Engineer: How does a small helical binder cover a hydrophobic patch while satisfying the charged side chains and exposed backbone around it? That is the problem at this site on NACHT, LRR and PYD domains-containing protein 8 from Siluroidei.

The target sequence, possibly a single domain, is: MQRNFQVWKSVSGKSCTDLVSALCTNPSHIRDLDLSRCELGDSGVEKLCDLMKKQECKLEKLELYYCRITDRCCATLTAALKLNSHLKYLDLRGNELGNSVTQLEKLLKCSGGQIQYDRSTRHNREETTCTVI

The starting minibinder, 79 residues long, is: GRREALAILYEALDGALEMADYWRFDEETFNKVLAVYLRVAREEIARRYGADALSDETYRRVAEEYRRKFEELLRRWAQ

Modelled complex:
């Protein structure tokens, strides 16, 4: 069965963070997670990264469209993804990201994954493909 | 009104149960997720229809209904 969890619109960042904390109880069955339009913020991203760092976490698809994720959270996500080799898809569109997303993109593409984010002509003219893994 | 507020509550808690069925939650995980969805539904209902649209007893009764539905899921998975 292909079904994405869709959190209600109007879910506050605290409620989304509490949902992520609840999922941390037993993450081994979670393969896809859609938290789009949930106001995660910095604390929500940190909790989500705690989930992703767990060895039993096998998350393959993560959607964070319009989640109030900023460029300063990209370092936290990058660190978590270095420990999680299962992620194949990350959607970060609708967030105010800067140049730090480039490192995320390199990491995912080197592991065979894909990333979506809002591009601008001055920041994202070319993609660097990983040449040796 | 109350009828519309109840519809929001049931829709939200159906979402929690669908998630539980999809990922085969254990009981501890389901109870935590249910509490989150109950709070979210209560906040949305209060915003749209006022804090008194549904009684506390109504929230408790519906939450217990969904704990029983989850117990039915557990039994079905065991078969």
């Amino acid at each position: 069965m292909q079904r994405n969890f869709q959190v209600w619109k109007s879910v506050s960042g605290k409620s989304c963070t509490d949902l992520v904390s609840a999922l941390c109880t037993n993450p081994s069955h979670i393969r896809d997670l859609d938290l789009s339009r949930c106001e995660l913020g910095d604390s929500g991203v940190e909790k989500l990264c705690d989930l992703m760092k767990k060895q039993e976490c096998k998350l393959e698809k993560l959607e964070l469209y319009y989640c109030r994720i900023t460029d300063r959270c990209c370092a936290t996500l990058t660190a978590a993804l270095k420990l999680n080799s299962h992620l194949k898809y990350l959607d970060l569109r609708g967030n105010e990201l800067g140049n730090s997303v480039t490192q995320l993109e390199k990491l995912l593409k080197c592991s065979g994954g894909q990333i979506q984010y809002d591009r601008s002509t001055r920041h994202n003219r070319e993609e660097t493909t990983c040449t040796v893994i | 009104g109350r009828r519309e507020a109840l519809a929001i509550l049931y829709e939200a808690l159906d979402g929690a149960l669908e998630m539980a069925d999809y990922w085969r939650f254990d009981e501890e995980t389901f109870n935590k997720v249910l509490a989150v969805y109950l709070r979210v539904a209560r906040e949305e209902i209060a915003r749209r229809y006022g804090a008194d649209a549904l009684s506390d007893e109504t929230y408790r009764r519906v939450a217990e209904e969904y704990r029983r539905k989850f117990e039915e899921l557990l039994r079905r998975w065991a078969q």

Analyst: The binder approaches with two helices and the loop between them, covering target residues such as Phe5, Trp8, Leu19 and Leu23. All structures and changes in binding here are computed, with no measurement to confirm them.

Engineer: The first trial is p.Asp26Asn, in the binder's loop, where the aspartate only grazes target Thr25 and Asn26. What happens?

Analyst: Predicted affinity increases, and the substitution is kept. The new asparagine rests against the target's own Asn26, and the hydrogen bond to target Thr25 passes from binder Lys32 to binder Thr29. A neutral amide may be easier to bury at this edge than a carboxylate.

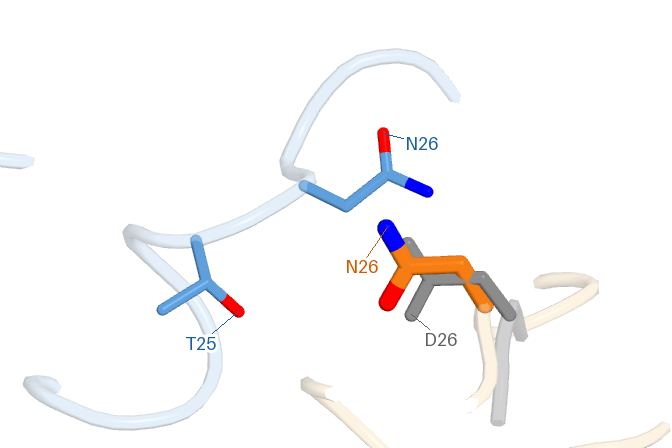
The p.Asp26Asn substitution beside target Thr25 and Asn26, with the old side chain gray, the new one orange and target residues blue. Each close-up shows one of several predicted models, with close polar atoms joined by dashes; the description keeps to bonds found in a majority of the models.

Engineer: What about p.Glu11Gly/p.Tyr22Phe in the first helix? Binder Glu11 brushes target Trp8, while Tyr22 lies against target Phe5 and hydrogen bonds to target Asp32 and the Arg3 backbone.

Analyst: The pair underperforms the best design so far in silico and is dropped. Gly11 has no lasting contact, and Phe22 touches target Met1, Arg3 and Phe5 without either hydrogen bond. The missing hydroxyl could be responsible, as could glycine's tendency to loosen helices.

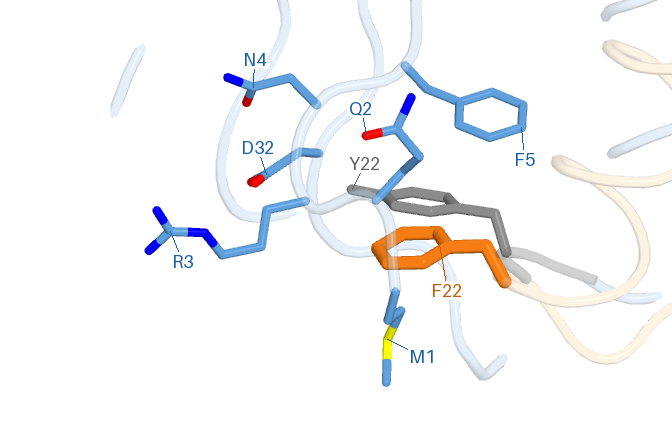
The p.Tyr22Phe substitution with target Met1, Arg3, Phe5 and Asp32.

Engineer: In p.Trp23Arg/p.Val40Ala, binder Trp23 starts against target Phe5, His29, Ile30 and Leu33. Val40, in the binder's second helix, meets target Trp8, Ser10 and Val11.

Analyst: This is predicted to destabilize the complex severely, so neither stays. Arg23 forms a salt bridge with target Asp32 and bonds to its backbone, and Ala40 still reaches target Trp8 and Val11. The new polar contacts probably cannot repay the nonpolar surface lost at the two positions.

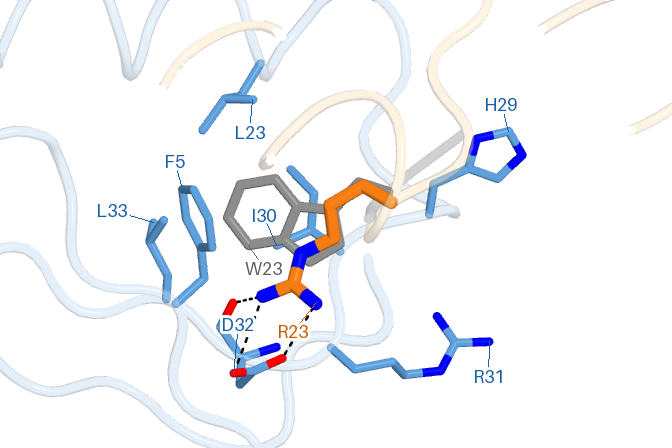
The p.Trp23Arg substitution with target Phe5, His29, Ile30, Asp32 and Leu33.

Engineer: And p.Asp14Ser/p.Trp23Tyr? It changes the same tryptophan, along with a first-helix aspartate that has no persistent target contact.

Analyst: It is predicted to improve binding, and both substitutions carry forward. Tyr23 keeps a ring against target Phe5 and Ile30 and adds a hydrogen bond to the target's Asp32 backbone. That combination plausibly explains the gain, though Ser14, which also lacks a steady partner, may contribute indirectly.

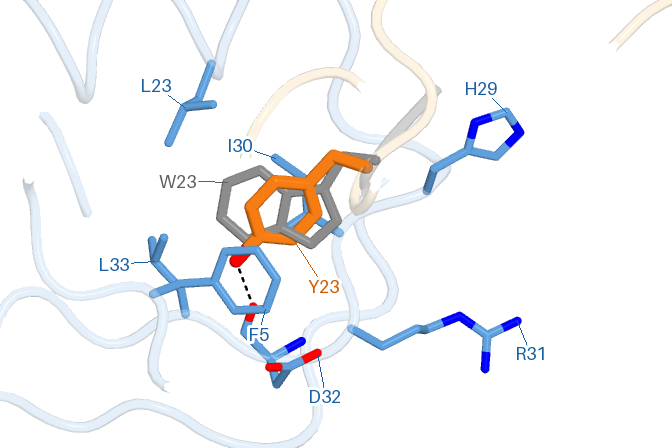
The p.Trp23Tyr substitution with target Phe5, His29, Ile30 and Asp32.

Engineer: Next, p.Tyr23Arg alone replaces that tyrosine, with its ring contacts and its bond to the target backbone. How does it compare?

Analyst: Predicted affinity decreases sharply, and tyrosine stays. Arg23 engages only target His29, while binder Met19 loses target Leu19 and binder Tyr22 loses target Asp32. This trial isolates position 23, and suggests that its ring also helps seat neighboring side chains.

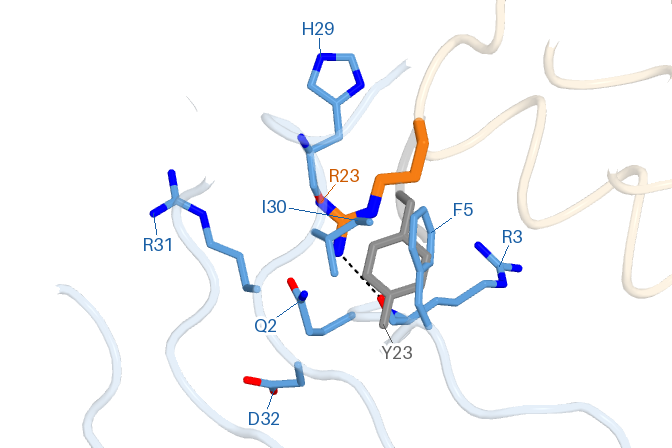
The p.Tyr23Arg substitution with target Phe5, His29, Ile30 and Asp32.

Engineer: On the second helix, binder Lys32 contacts target Ala22 and Thr25, and Arg39 pairs with target Asp18 while lying near the target's positive Lys14. What does p.Lys32Ile/p.Arg39Lys do?

Analyst: It is predicted to impair binding and is set aside. Lys39 preserves the salt bridge, but Ile32 touches only target Ala22, and binder Glu28 also parts from target Thr25. Poorer coverage of that threonine may be the cost, although the two effects cannot be separated.

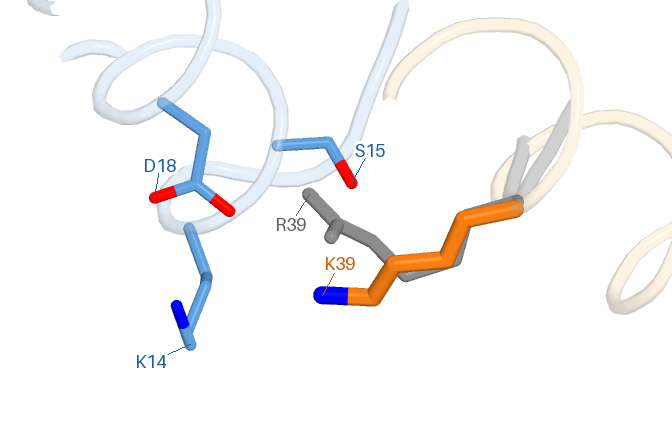
The p.Arg39Lys substitution with target Lys14, Ser15 and Asp18.

Engineer: Then comes p.Glu18Gln/p.Val40Ile. Binder Glu18 has a salt bridge to target Arg3, and Val40 sits against target Trp8 and Val11.

Analyst: Predicted affinity is essentially unchanged, so the best design so far stands. Gln18 gives up the bridge and just skims target Phe5, while Ile40 adds target Ser15 to its contacts. Either both changes matter little or they offset each other.

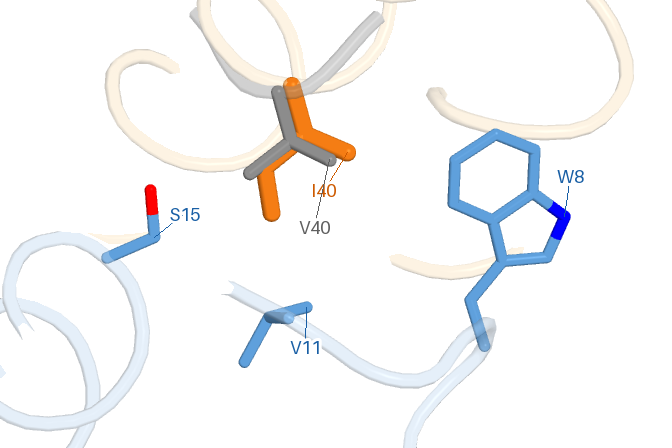
The p.Val40Ile substitution with target Trp8, Val11 and Ser15.

Engineer: How does p.Tyr23Glu/p.Arg48Gly fare? The tyrosine engages target Phe5, Ile30 and the Asp32 backbone, and binder Arg48 lies near a like charge, target Lys9.

Analyst: It underperforms by a wide margin in silico and is discarded. Gly48 makes no steady contact, and Glu23 puts a negative charge beside target Asp32. Repulsion there, together with the lost ring, probably overwhelms any relief near target Lys9.

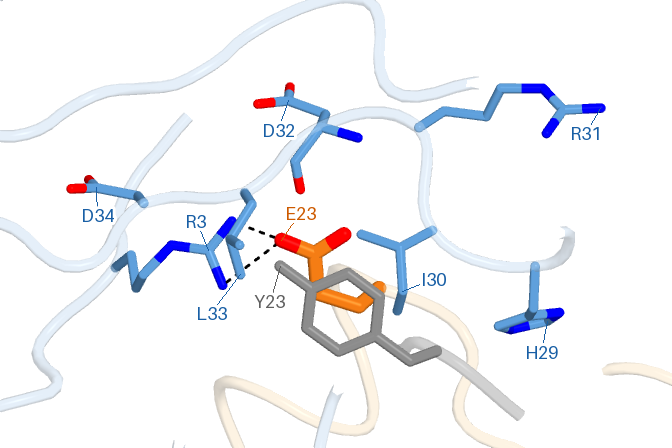
The p.Tyr23Glu substitution with target His29, Ile30 and Asp32.

Engineer: Back in the loop, p.Arg24Thr replaces an arginine that makes only glancing contact with target His29.

Analyst: The variant performs about the same in silico, and arginine remains. Thr24 settles against target His29, and binder Arg48 is no longer close to target Lys9. Neither difference appears to count for much here.

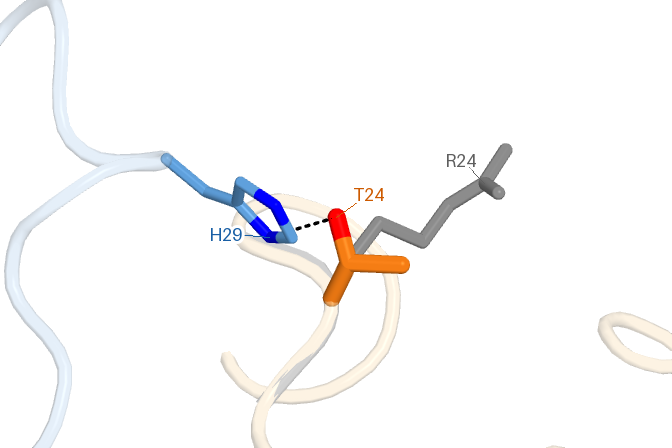
The p.Arg24Thr substitution with target His29.

Engineer: What of p.Tyr22Val/p.Thr29Tyr? Binder Tyr22 touches target Met1, Phe5 and Asp32, hydrogen bonding to the aspartate, and Thr29 bonds to target Thr25.

Analyst: The pair is predicted to impair binding greatly and is not kept. No reliable bound arrangement emerges, so new contacts cannot be described. Valine may leave a gap, or the bulky Tyr29 may crowd the interface, but both ideas are conjecture.

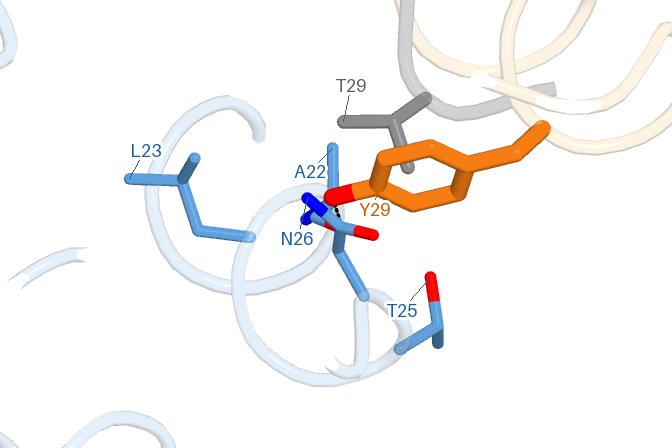
The p.Thr29Tyr substitution with target Ala22, Leu23, Thr25 and Asn26.

Engineer: With p.Glu18Asp/p.Arg48Lys, the old residues are the glutamate paired with target Arg3 and the arginine near target Lys9. What is the result?

Analyst: This is predicted to stabilize the complex, and both join the best design so far. Binder Asp18 lies against target Phe5 without the salt bridge, and Lys48 has no regular partner. Binder Glu44 gains a hydrogen bond to target Ser10, and binder Tyr37 reaches target Val11. Less repulsion and a resettled second helix may help, but neither substitution can take the credit alone.

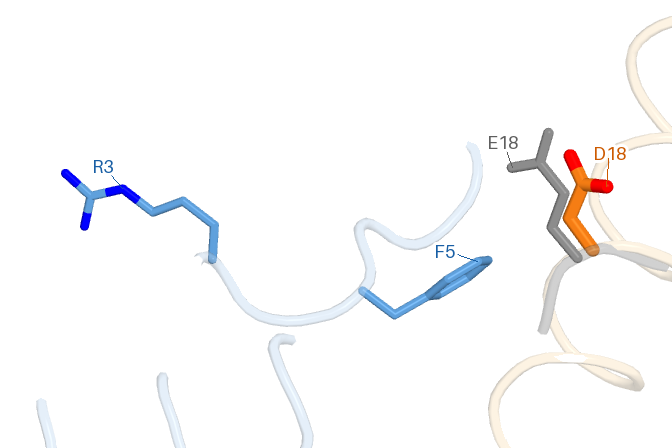
The p.Glu18Asp substitution with target Arg3 and Phe5.

Engineer: Now take p.Tyr23Phe/p.Asn26Asp. Binder Tyr23 still meets target Phe5, Ile30 and the Asp32 backbone, and binder Asn26 rests on target Asn26.

Analyst: Predicted affinity decreases, so both are left behind. Phe23 retains the ring contacts but cannot make the hydroxyl's bond. Asp26 hydrogen bonds to target Asn26, while binder Thr29 loses its bond to target Thr25. The first trial already favors asparagine in the loop, so the hydroxyl may be only part of the explanation.

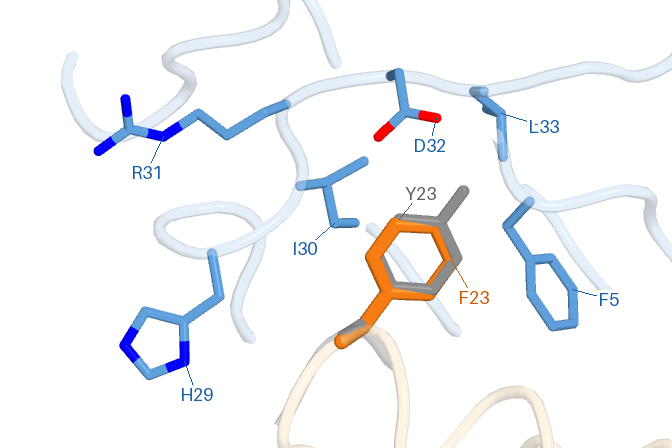
The p.Tyr23Phe substitution with target Phe5, Ile30 and Asp32.

Engineer: And p.Ala12Ser/p.Tyr23Leu? Besides that same tyrosine, it changes a first-helix alanine that sits against target Trp8.

Analyst: It is predicted to destabilize the complex markedly and goes no further. Ser12 has no stable contact, binder Glu11 also loses target Trp8, and Leu23 merely brushes target Leu23, His29, Asp32 and Leu33. Hydrophobicity alone may not replace a flat ring, and polar serine may suit the tryptophan less than alanine does.

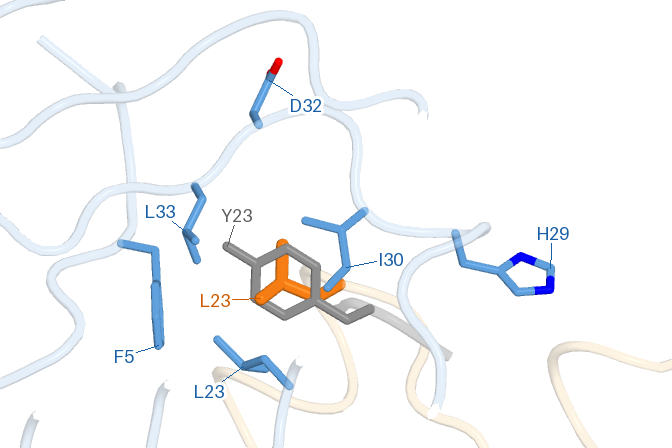
The p.Tyr23Leu substitution with target Phe5, Leu23, His29, Asp32 and Leu33.

Engineer: In the second helix, binder Ala41 lightly touches target Trp8, and Glu44 bonds to target Ser10. What follows from p.Ala41Leu/p.Glu44Lys?

Analyst: The variant underperforms in silico and is not adopted. The binder shifts, leaving Leu41 without a steady partner, while Lys44 bonds to the backbone of target Gln6 and Lys9 and touches target Val7 and Val11. Binder Glu11 and Ala12 both lose target Trp8, which may outweigh the new contacts.

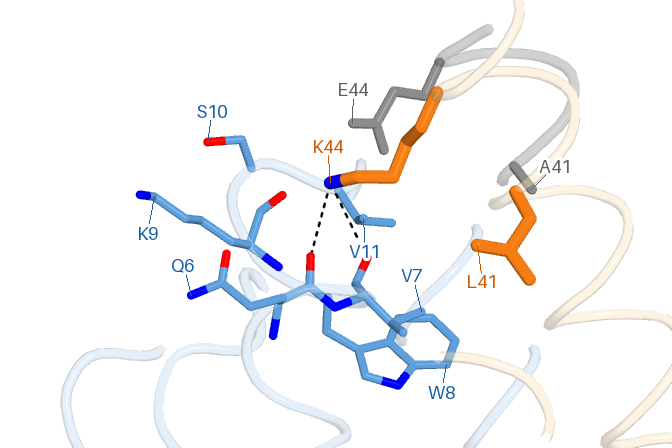
The p.Ala41Leu/p.Glu44Lys substitutions with target Gln6 through Val11.

Engineer: How about p.Asn26Gln/p.Tyr37Gln? The loop asparagine contacts target Asn26, and binder Tyr37 covers target Trp8 and Val11.

Analyst: Predicted affinity decreases steeply, and neither is retained. Gln26 keeps the loop contact, but Gln37 touches only target Val7, and binder Glu11 and Ala12 again separate from target Trp8. Losing the ring seems the likelier cause, though it is not changed alone.

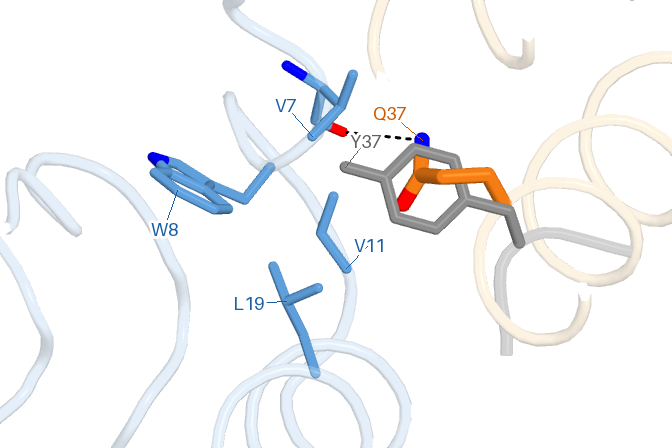
The p.Tyr37Gln substitution with target Val7, Trp8, Val11 and Leu19.

Engineer: In p.Tyr23Phe/p.Arg24Tyr, Tyr23 starts with its usual contacts, while binder Arg24 now leans on target His29 and bonds to it through its own backbone.

Analyst: The combination is predicted to impair binding, so the best design so far holds. Phe23 meets target Phe5, Ile30 and Leu33, and Tyr24 touches target His29, but both positions lose their hydrogen bonds. Both Phe23 trials are consistent with a useful hydroxyl, although neither isolates it.

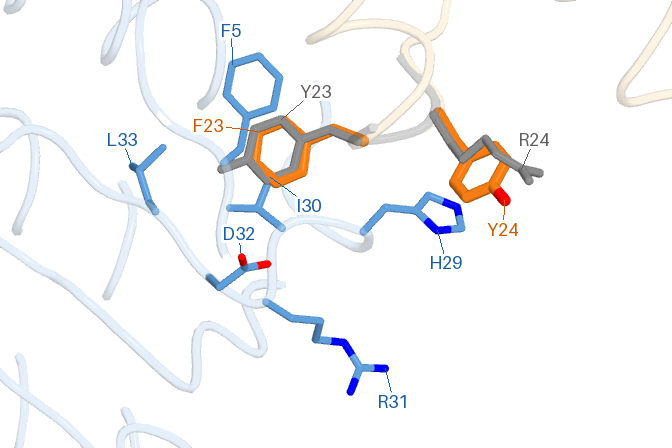
The p.Tyr23Phe/p.Arg24Tyr substitutions with target Phe5, His29, Ile30, Asp32 and Leu33.

Engineer: Which design is best overall?

Analyst: The one carrying p.Asp14Ser/p.Glu18Asp/p.Trp23Tyr/p.Asp26Asn/p.Arg48Lys. It far outperforms the start in silico, and its interface is predicted with confidence.

Its sequence is: GRREALAILYEALSGALDMADYYRFNEETFNKVLAVYLRVAREEIARKYGADALSDETYRRVAEEYRRKFEELLRRWAQ

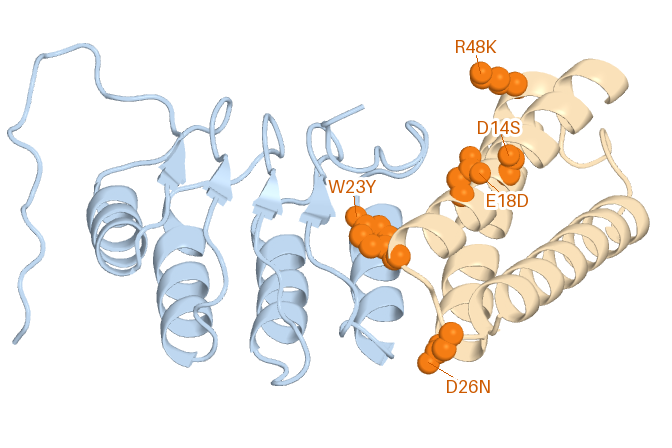
The whole final complex, with the target pale blue, the binder pale orange and side chains that differ from the start as orange spheres.

Engineer: So what does this target want from a binder?

Analyst: The predictions favor an aromatic ring at binder position 23, preferably tyrosine, which covers target Phe5 and Ile30 while bonding to the target's Asp32 backbone. Binder Tyr22 similarly combines packing with a hydrogen bond, and Met19, Phe25 and Val33 cover the target's Leu19 and Leu23. Around target Trp8, the favored binder has a small Ala12, an aromatic Tyr37 and a nonpolar Val40. At its rim it keeps a neutral Asn26, Thr29 and Lys32 beside target Thr25, Arg39 paired with target Asp18, and Glu44 bonded to target Ser10. The salt bridge to target Arg3 appears dispensable, and binder position 24 tolerates threonine.

The predictions argue against charged or aliphatic residues at binder position 23, against removing the rings at 22 and 37, and against changes that pull the first helix off target Trp8. Most of this rests on paired substitutions, so the most direct evidence is for tyrosine over arginine at binder position 23 and asparagine over aspartate at 26.